Scientist: A histidine sits on a strand of our target, a toxin from Cnuibacter physcomitrellae, in a site that also takes in loops and a helix. The binder is an antibody Fv, numbered sequentially along each chain.

The target is: MGRTYWVQSAAKHGVAREDVMHVVDRPELVIRDFDPPRPPSTGRVDLYVGHTADGTLLEVLLDVDAVAERVTVFHAMPLRRSIAERAIRMARERQ

The starting design is: VH: EVQLVESGAEVVKPGASVKMSCKASGYTFTSYYMHWIKQTPGQGLEWIGAINPGDGGTSYTQKFKVKATLTSDKSSSTAYMQLSSLTSEDSAVYFCARNMYGFRSILEYWGQGTSVTVSS VL: DIVMTQSPASLTVSLGQRATISCRASKSRNPDYEPYVHWYQQRPGQPPKLLIYLDSILQSGVPARFNGSGSGTDFTLNIHPVEEEDAATYYCQHFYGYTITFGSGTKLEIK

The predicted pose of the binder on its target:
């Protein structure tokens, strides 16, 4: 994975970058192509779910640009139940 | 289908060690944590620890750090727990359990339990 | 660390009525932390079985008469209408600091 970039929306819910990186480095669930690309970006949107070092369960959305070797974090917050349900459904369908 | 089959009941003397097994099938063994849980007859559930067979990493509740050793064998898809220096307080049923995909702490599948009896 | 207080220790409920089981998590050191609770059913002589996860999501195959709810530190499992097969011990479960903690259990009897 190349350099990690951060946009302002990644901080909207008050989750520290250190906590987000802990989840990104040690994910418990990764769903590729979780959402469609976010214009003007054409990058793949992936969901990462995992716990921070102190045990908070987070959802993190990444814009993945494989050509540029660039990953951008644009969303991070405590895991919402609706996101968990959708992620579980997607993972089961792809099995 | 996912199955966890534990080794048979053990009757052992105080001071001995016991090693029990949990044979997994129906899924990719290295992609999930294996948890171990103690249940004393008529009492609640007590989490001992977990192992990640993918990298061999383990974690334990503080109470069990000396008592229990978790290992696994990728080639046989089998997780093991060894209990050392047994006392009557170690008499219990021991379960293995596998997490739900994507959620290491949600225990979706359970073995049938291994009964350990420590007696003179 | 997190303590899971479960009540009542036992209850007896008439067939077809409502059973209510409570679980309370102690406070977290992280003020933004909101714990999720999972529920397990254990019938006599059987291993525990996952019933509800992330407070309120039913595991596949669990009938809709089971309902999980709660927020903050207070969580509830409701069973309505209660059936004979529901006679079991129920455990809540929490995960914090990479440690799993179970509640003390609630034994449900059907009269």

Colleague: Every structure and effect on binding here comes from a computational model's assessment of the interface, with nothing measured. I mark antibody residues VH or VL; the others, like that histidine, His51, are the target's. The template is the best design so far.

Scientist: What does VL Y36E do in CDR-L1? The tyrosine lies against Leu57 and hydrogen-bonds to the Leu79 backbone.

Colleague: It is predicted to be advantageous and becomes the template. The glutamate hydrogen-bonds to His51, while VL Gly97 gains a backbone bond with Asp54 and VL Tyr98 meets Thr52. A carboxylate probably makes a good partner for the histidine's ring NH.

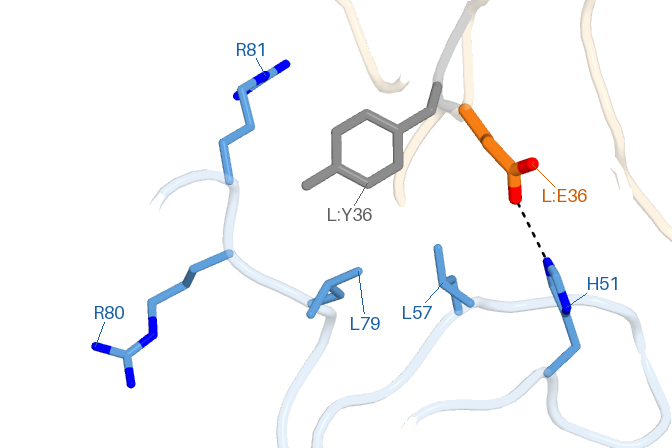
VL Y36E, with the old side chain gray, the new one orange, and target residues including His51, Leu57 and Leu79 blue. These views use one predicted model apiece and draw its polar contacts as dashes; the discussion ignores those that don't recur across predictions.

Scientist: And VH Y101I in CDR-H3, where the tyrosine rests on Leu29?

Colleague: Predicted binding is stronger, so the edit is kept. Isoleucine lies against Ala91 and Gln95, and VH Tyr32 gains a hydrogen bond to Gln95, though VL Tyr98 loses Thr52. The compact side chain may fit the helix end better.

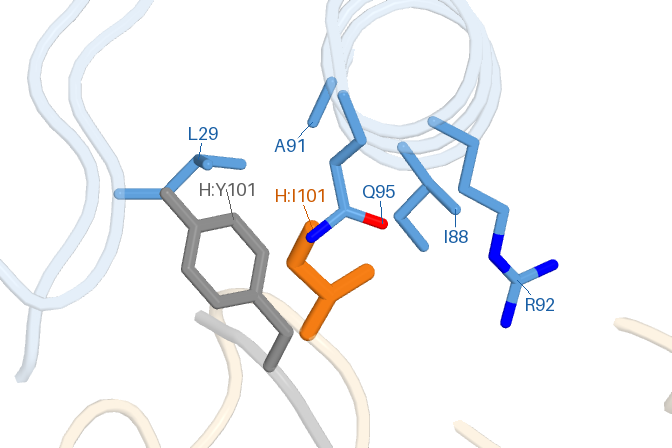
VH Y101I, with target Leu29, Ala91 and Gln95.

Scientist: VH Arg104, in the same loop, touches Glu28 and bonds to it through the backbone. What about R104W?

Colleague: That design is far inferior by the score, and the template stands. Tryptophan keeps the backbone bond but loses the packing, and CDR-L1 contacts shift. A flexible, positive side chain presumably suits this acidic neighbor better than a rigid ring.

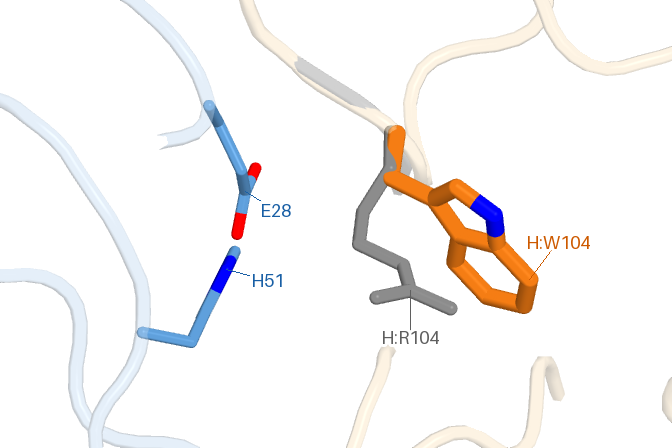
VH R104W, with target Glu28 and His51.

Scientist: Next door, VH Phe103 nestles among Val49, Leu57, Leu79 and Ile88. How does F103Y fare?

Colleague: It is disfavored by the calculation. Tyrosine touches the same residues, so the contacts don't explain the drop. Burying a hydroxyl in such a nonpolar patch may be costly.

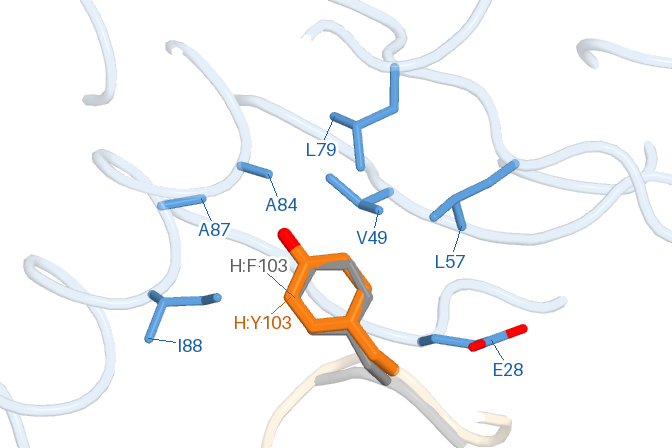
VH F103Y, with target Val49, Leu57, Leu79 and Ile88.

Scientist: In CDR-L2, VL Ile57 leans on Arg81 and Glu85. What happens with I57E?

Colleague: Predicted binding is much weaker. The new carboxylate sits near Glu85, and the like charges probably repel. CDR-L1 also loses contact with Asp54 and Gly55, and a new salt bridge from VH Arg104 to Glu28 does not compensate.

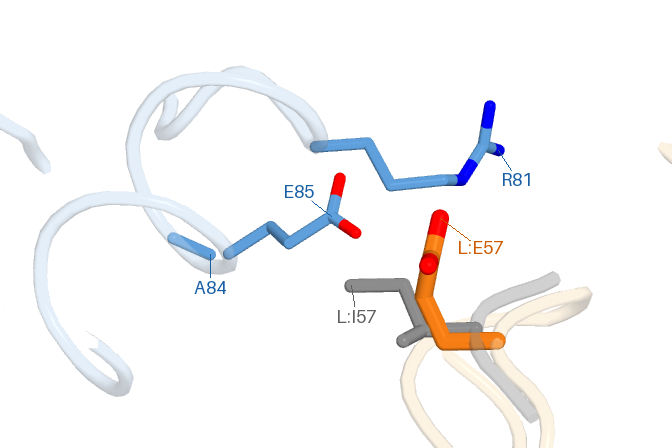
VL I57E, with target Arg81, Ala84 and Glu85.

Scientist: What of VL F95I in CDR-L3, replacing a ring that lies against His51?

Colleague: The design is less likely to bind, by the model. Isoleucine only grazes His51 and Gly55, and the hydrogen bond from VL Glu36 to His51 disappears. The ring may help position the histidine for that bond.

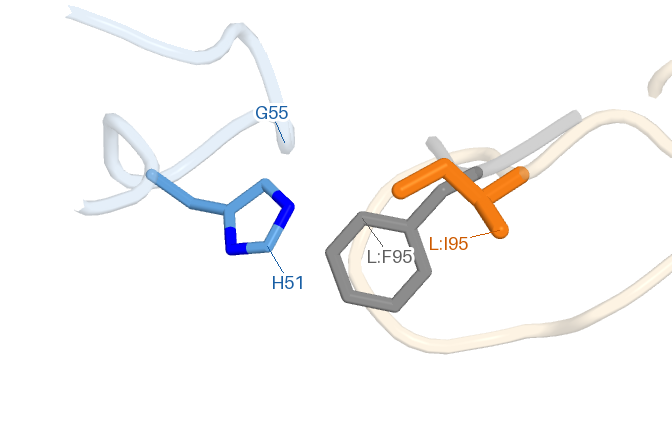
VL F95I, with target His51 and Gly55.

Scientist: Suppose VL Glu36, with its hydrogen bond to His51, takes the edit E36L?

Colleague: That is predicted to be damaging, so glutamate stays. Leucine cannot make the bond and merely brushes Arg81. Since glutamate outdoes both tyrosine and leucine, its advantage seems to lie in the polar pairing more than in smaller size.

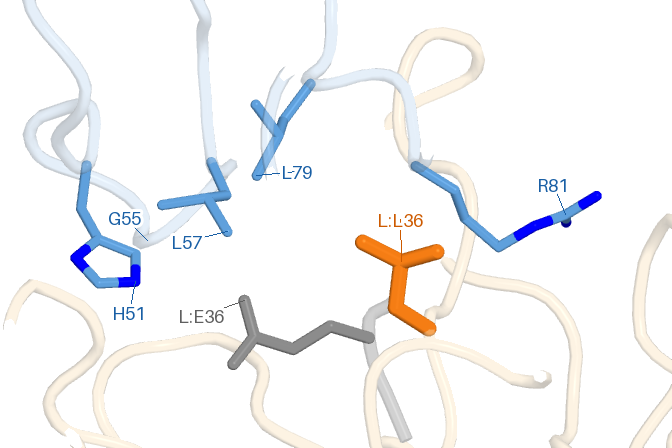
VL E36L, with target His51, Leu57 and Arg81.

Scientist: Nearby in CDR-L1, VL Glu34 contacts Thr56 and Pro78, with a backbone hydrogen bond to Thr56. How about E34L?

Colleague: It is strongly favored by the calculation and gives the new template. Leucine settles against Leu79 and Arg81. VL Tyr33 moves from Gly55 to Thr56 and Pro78, VH Arg104 reaches His51, and VL Asn30 releases Asp54. Nonpolar packing on Leu79 and the arginine's stalk plausibly helps, though the wider rearrangement may contribute.

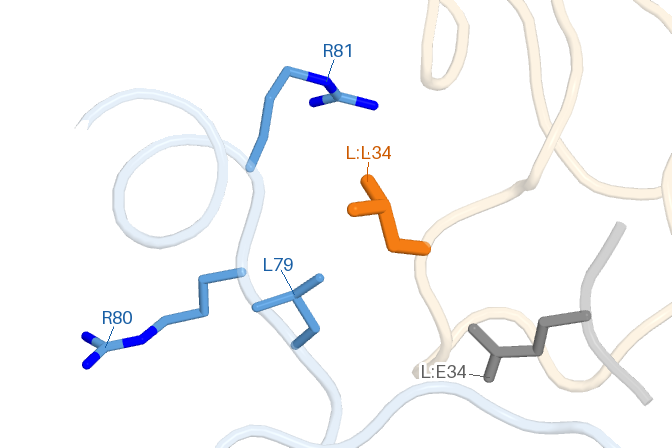
VL E34L, with the old binder overlaid on the new pose, beside target Leu79, Arg80 and Arg81.

Scientist: VL Asn30 now has no lasting partner on the target. What does N30S do?

Colleague: It is predicted to be tolerated, without gain, and the template is unchanged. Serine finds no partner either, which is probably why it matters little.

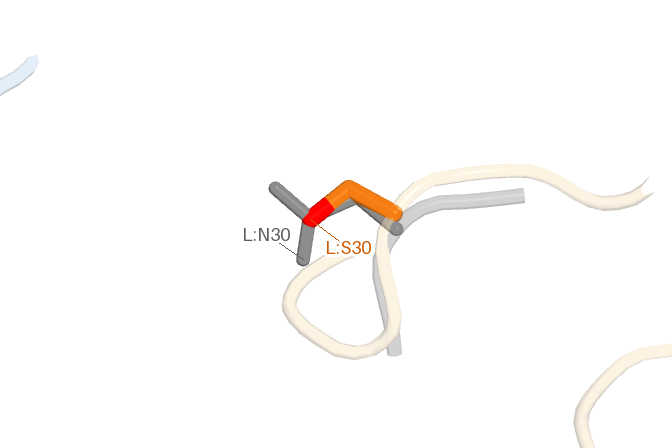
VL N30S, with no target residue near enough to draw.

Scientist: And VL D32F, in the same loop? The aspartate just skims Pro78.

Colleague: That design is inferior by the score. Phenylalanine makes a backbone hydrogen bond to Thr56, but VH Arg104 leaves His51 and VL Tyr98 leaves Gly55. The bulky ring may shift the pose without adding packing of its own.

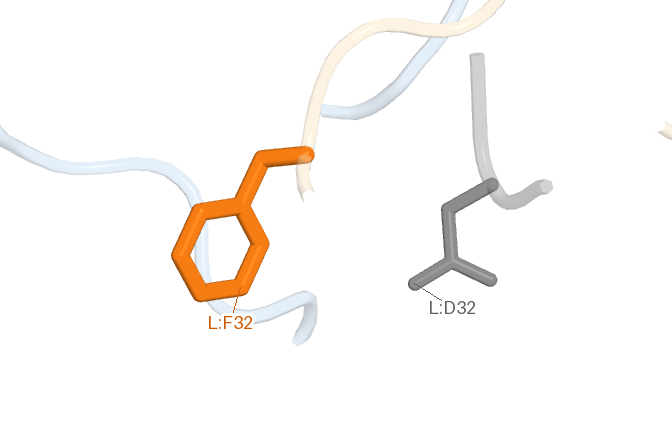
VL D32F, with the old binder overlaid on the new pose and no target residue within drawing range.

Scientist: Returning to VL Phe95 and its contact with His51, what does F95H give?

Colleague: A design much less likely to bind, by the model. The new histidine hardly reaches His51. VH Arg104 loses His51, VH Phe103 loses Ala84, and VL Leu54 loses its backbone bond to Arg81. A smaller, polar ring apparently cannot supply the same packing.

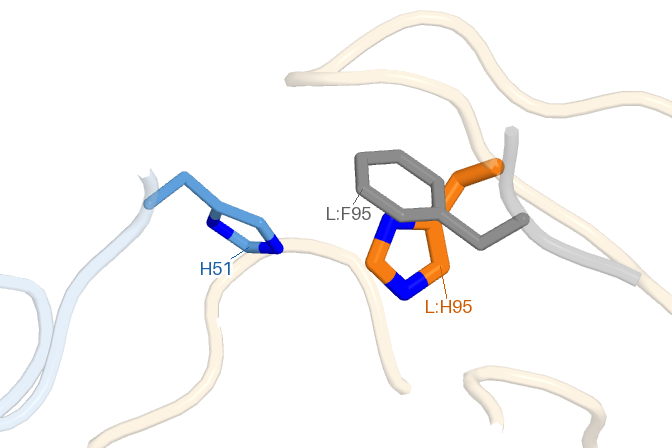
VL F95H, with target His51.

Scientist: VL Pro31 in CDR-L1 makes no consistent target contact. What about P31K?

Colleague: Predicted binding is about the same, and proline stays. Lysine doesn't engage the target either, suggesting that neither the rigid ring nor the added charge matters much here.

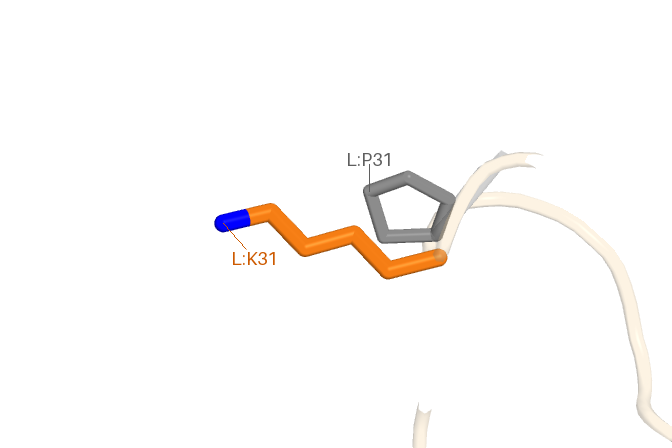
VL P31K, with no target residue close enough to show.

Scientist: How does VL I57M fare, where isoleucine meets Arg81 and Glu85?

Colleague: It is level with the template by the score and isn't adopted. Methionine keeps both contacts. Given the glutamate result, the position seems to want nonpolar bulk, with some freedom of shape.

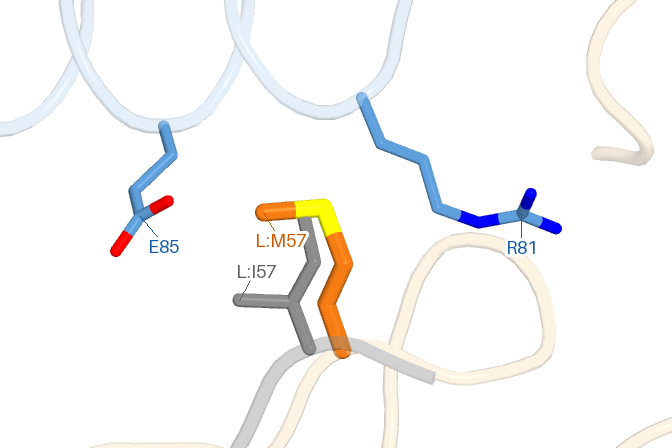
VL I57M, with target Arg81 and Glu85.

Scientist: VH Glu108 in CDR-H3 forms a salt bridge with Arg92. What follows from E108R?

Colleague: It is predicted to be severely damaging. The new arginine has no stable target contact, and packing on His51, Pro78 and Leu79 is lost elsewhere. Reversing the charge removes the bridge and probably unsettles the wider interface.

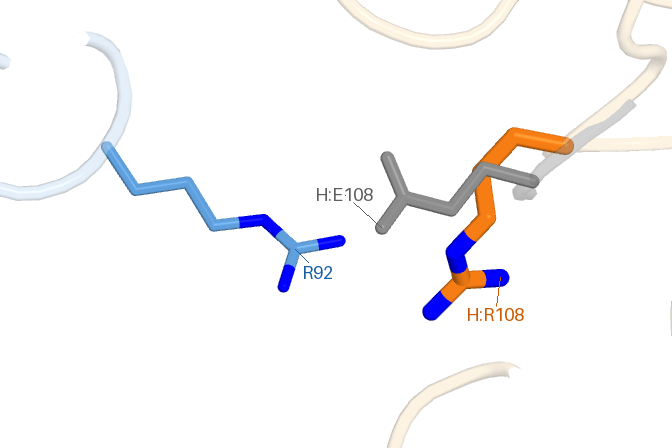
VH E108R, with target Arg92.

Scientist: And VL D32N, at the aspartate that lightly touches Pro78?

Colleague: The calculation has no real preference, so aspartate remains. Asparagine touches Pro78 just as lightly. Considering phenylalanine too, size or polarity seems to matter more here than charge.

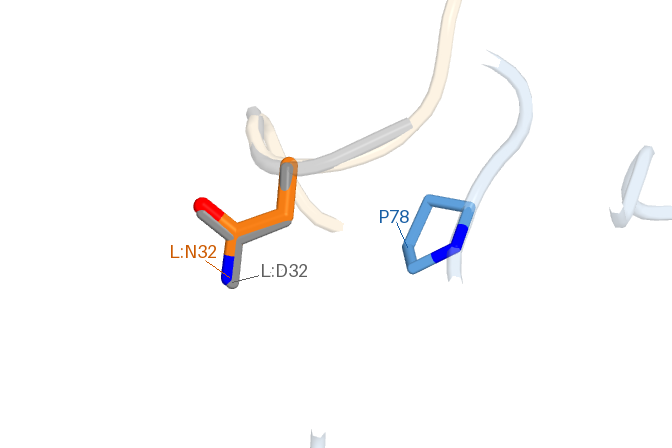
VL D32N, with target Pro78.

Scientist: What about VL F95Y, adding a hydroxyl to the ring against His51?

Colleague: Predicted binding is weaker. Tyrosine still lies on His51, and VH Arg104 even gains a salt bridge and backbone bond with Glu28, so the contacts leave this unexplained. Phenylalanine outranks isoleucine, histidine and tyrosine here.

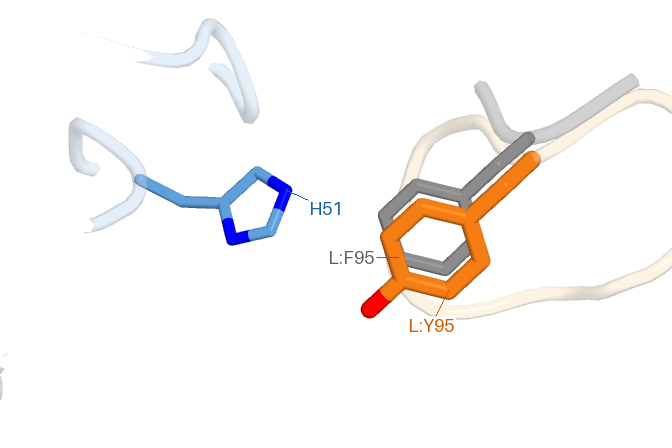
VL F95Y, with target His51.

Scientist: Which design is best overall?

Colleague: The one carrying VL Y36E, VH Y101I and VL E34L. It is far superior to the start by the score, and its interface is predicted with confidence.

Its sequence is: VH: EVQLVESGAEVVKPGASVKMSCKASGYTFTSYYMHWIKQTPGQGLEWIGAINPGDGGTSYTQKFKVKATLTSDKSSSTAYMQLSSLTSEDSAVYFCARNMIGFRSILEYWGQGTSVTVSS VL: DIVMTQSPASLTVSLGQRATISCRASKSRNPDYLPEVHWYQQRPGQPPKLLIYLDSILQSGVPARFNGSGSGTDFTLNIHPVEEEDAATYYCQHFYGYTITFGSGTKLEIK

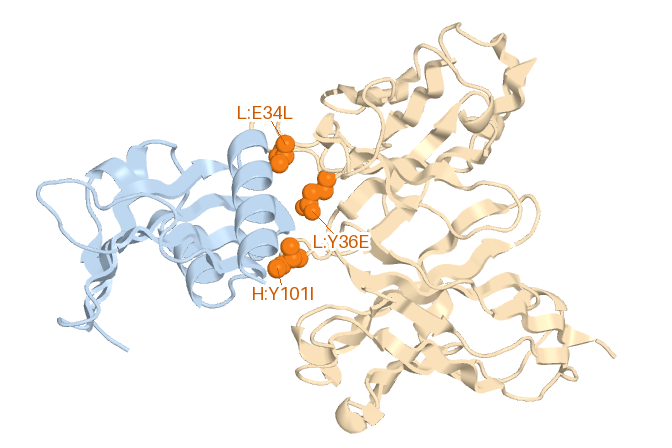
The whole final complex, with the target pale blue, the binder pale orange and the side chains that differ from the start as orange spheres.

Scientist: So what does this target want from a binder?

Colleague: The predictions favor meeting His51 with a hydrogen-bonding carboxylate, VL Glu36, and a plain aromatic ring, VL Phe95. They favor nonpolar side chains over much of the remaining site: VH Phe103 among Val49, Leu57, Leu79 and Ile88, VL Leu34 on Leu79 and Arg81, VH Ile101 by Ala91 and Gln95, and isoleucine or methionine at VL position 57. They also favor complementary charges, with VH Glu108 facing Arg92 and VH Arg104 beside Glu28.

They disfavor like charges near Glu85 or Arg92, hydroxyls on VH Phe103 or VL Phe95, smaller replacements for VL Phe95, and bulky rings in place of VH Arg104 or VL Asp32. VL positions 30 and 31, which lack stable contacts in this pose, accept the edits tried with little predicted effect.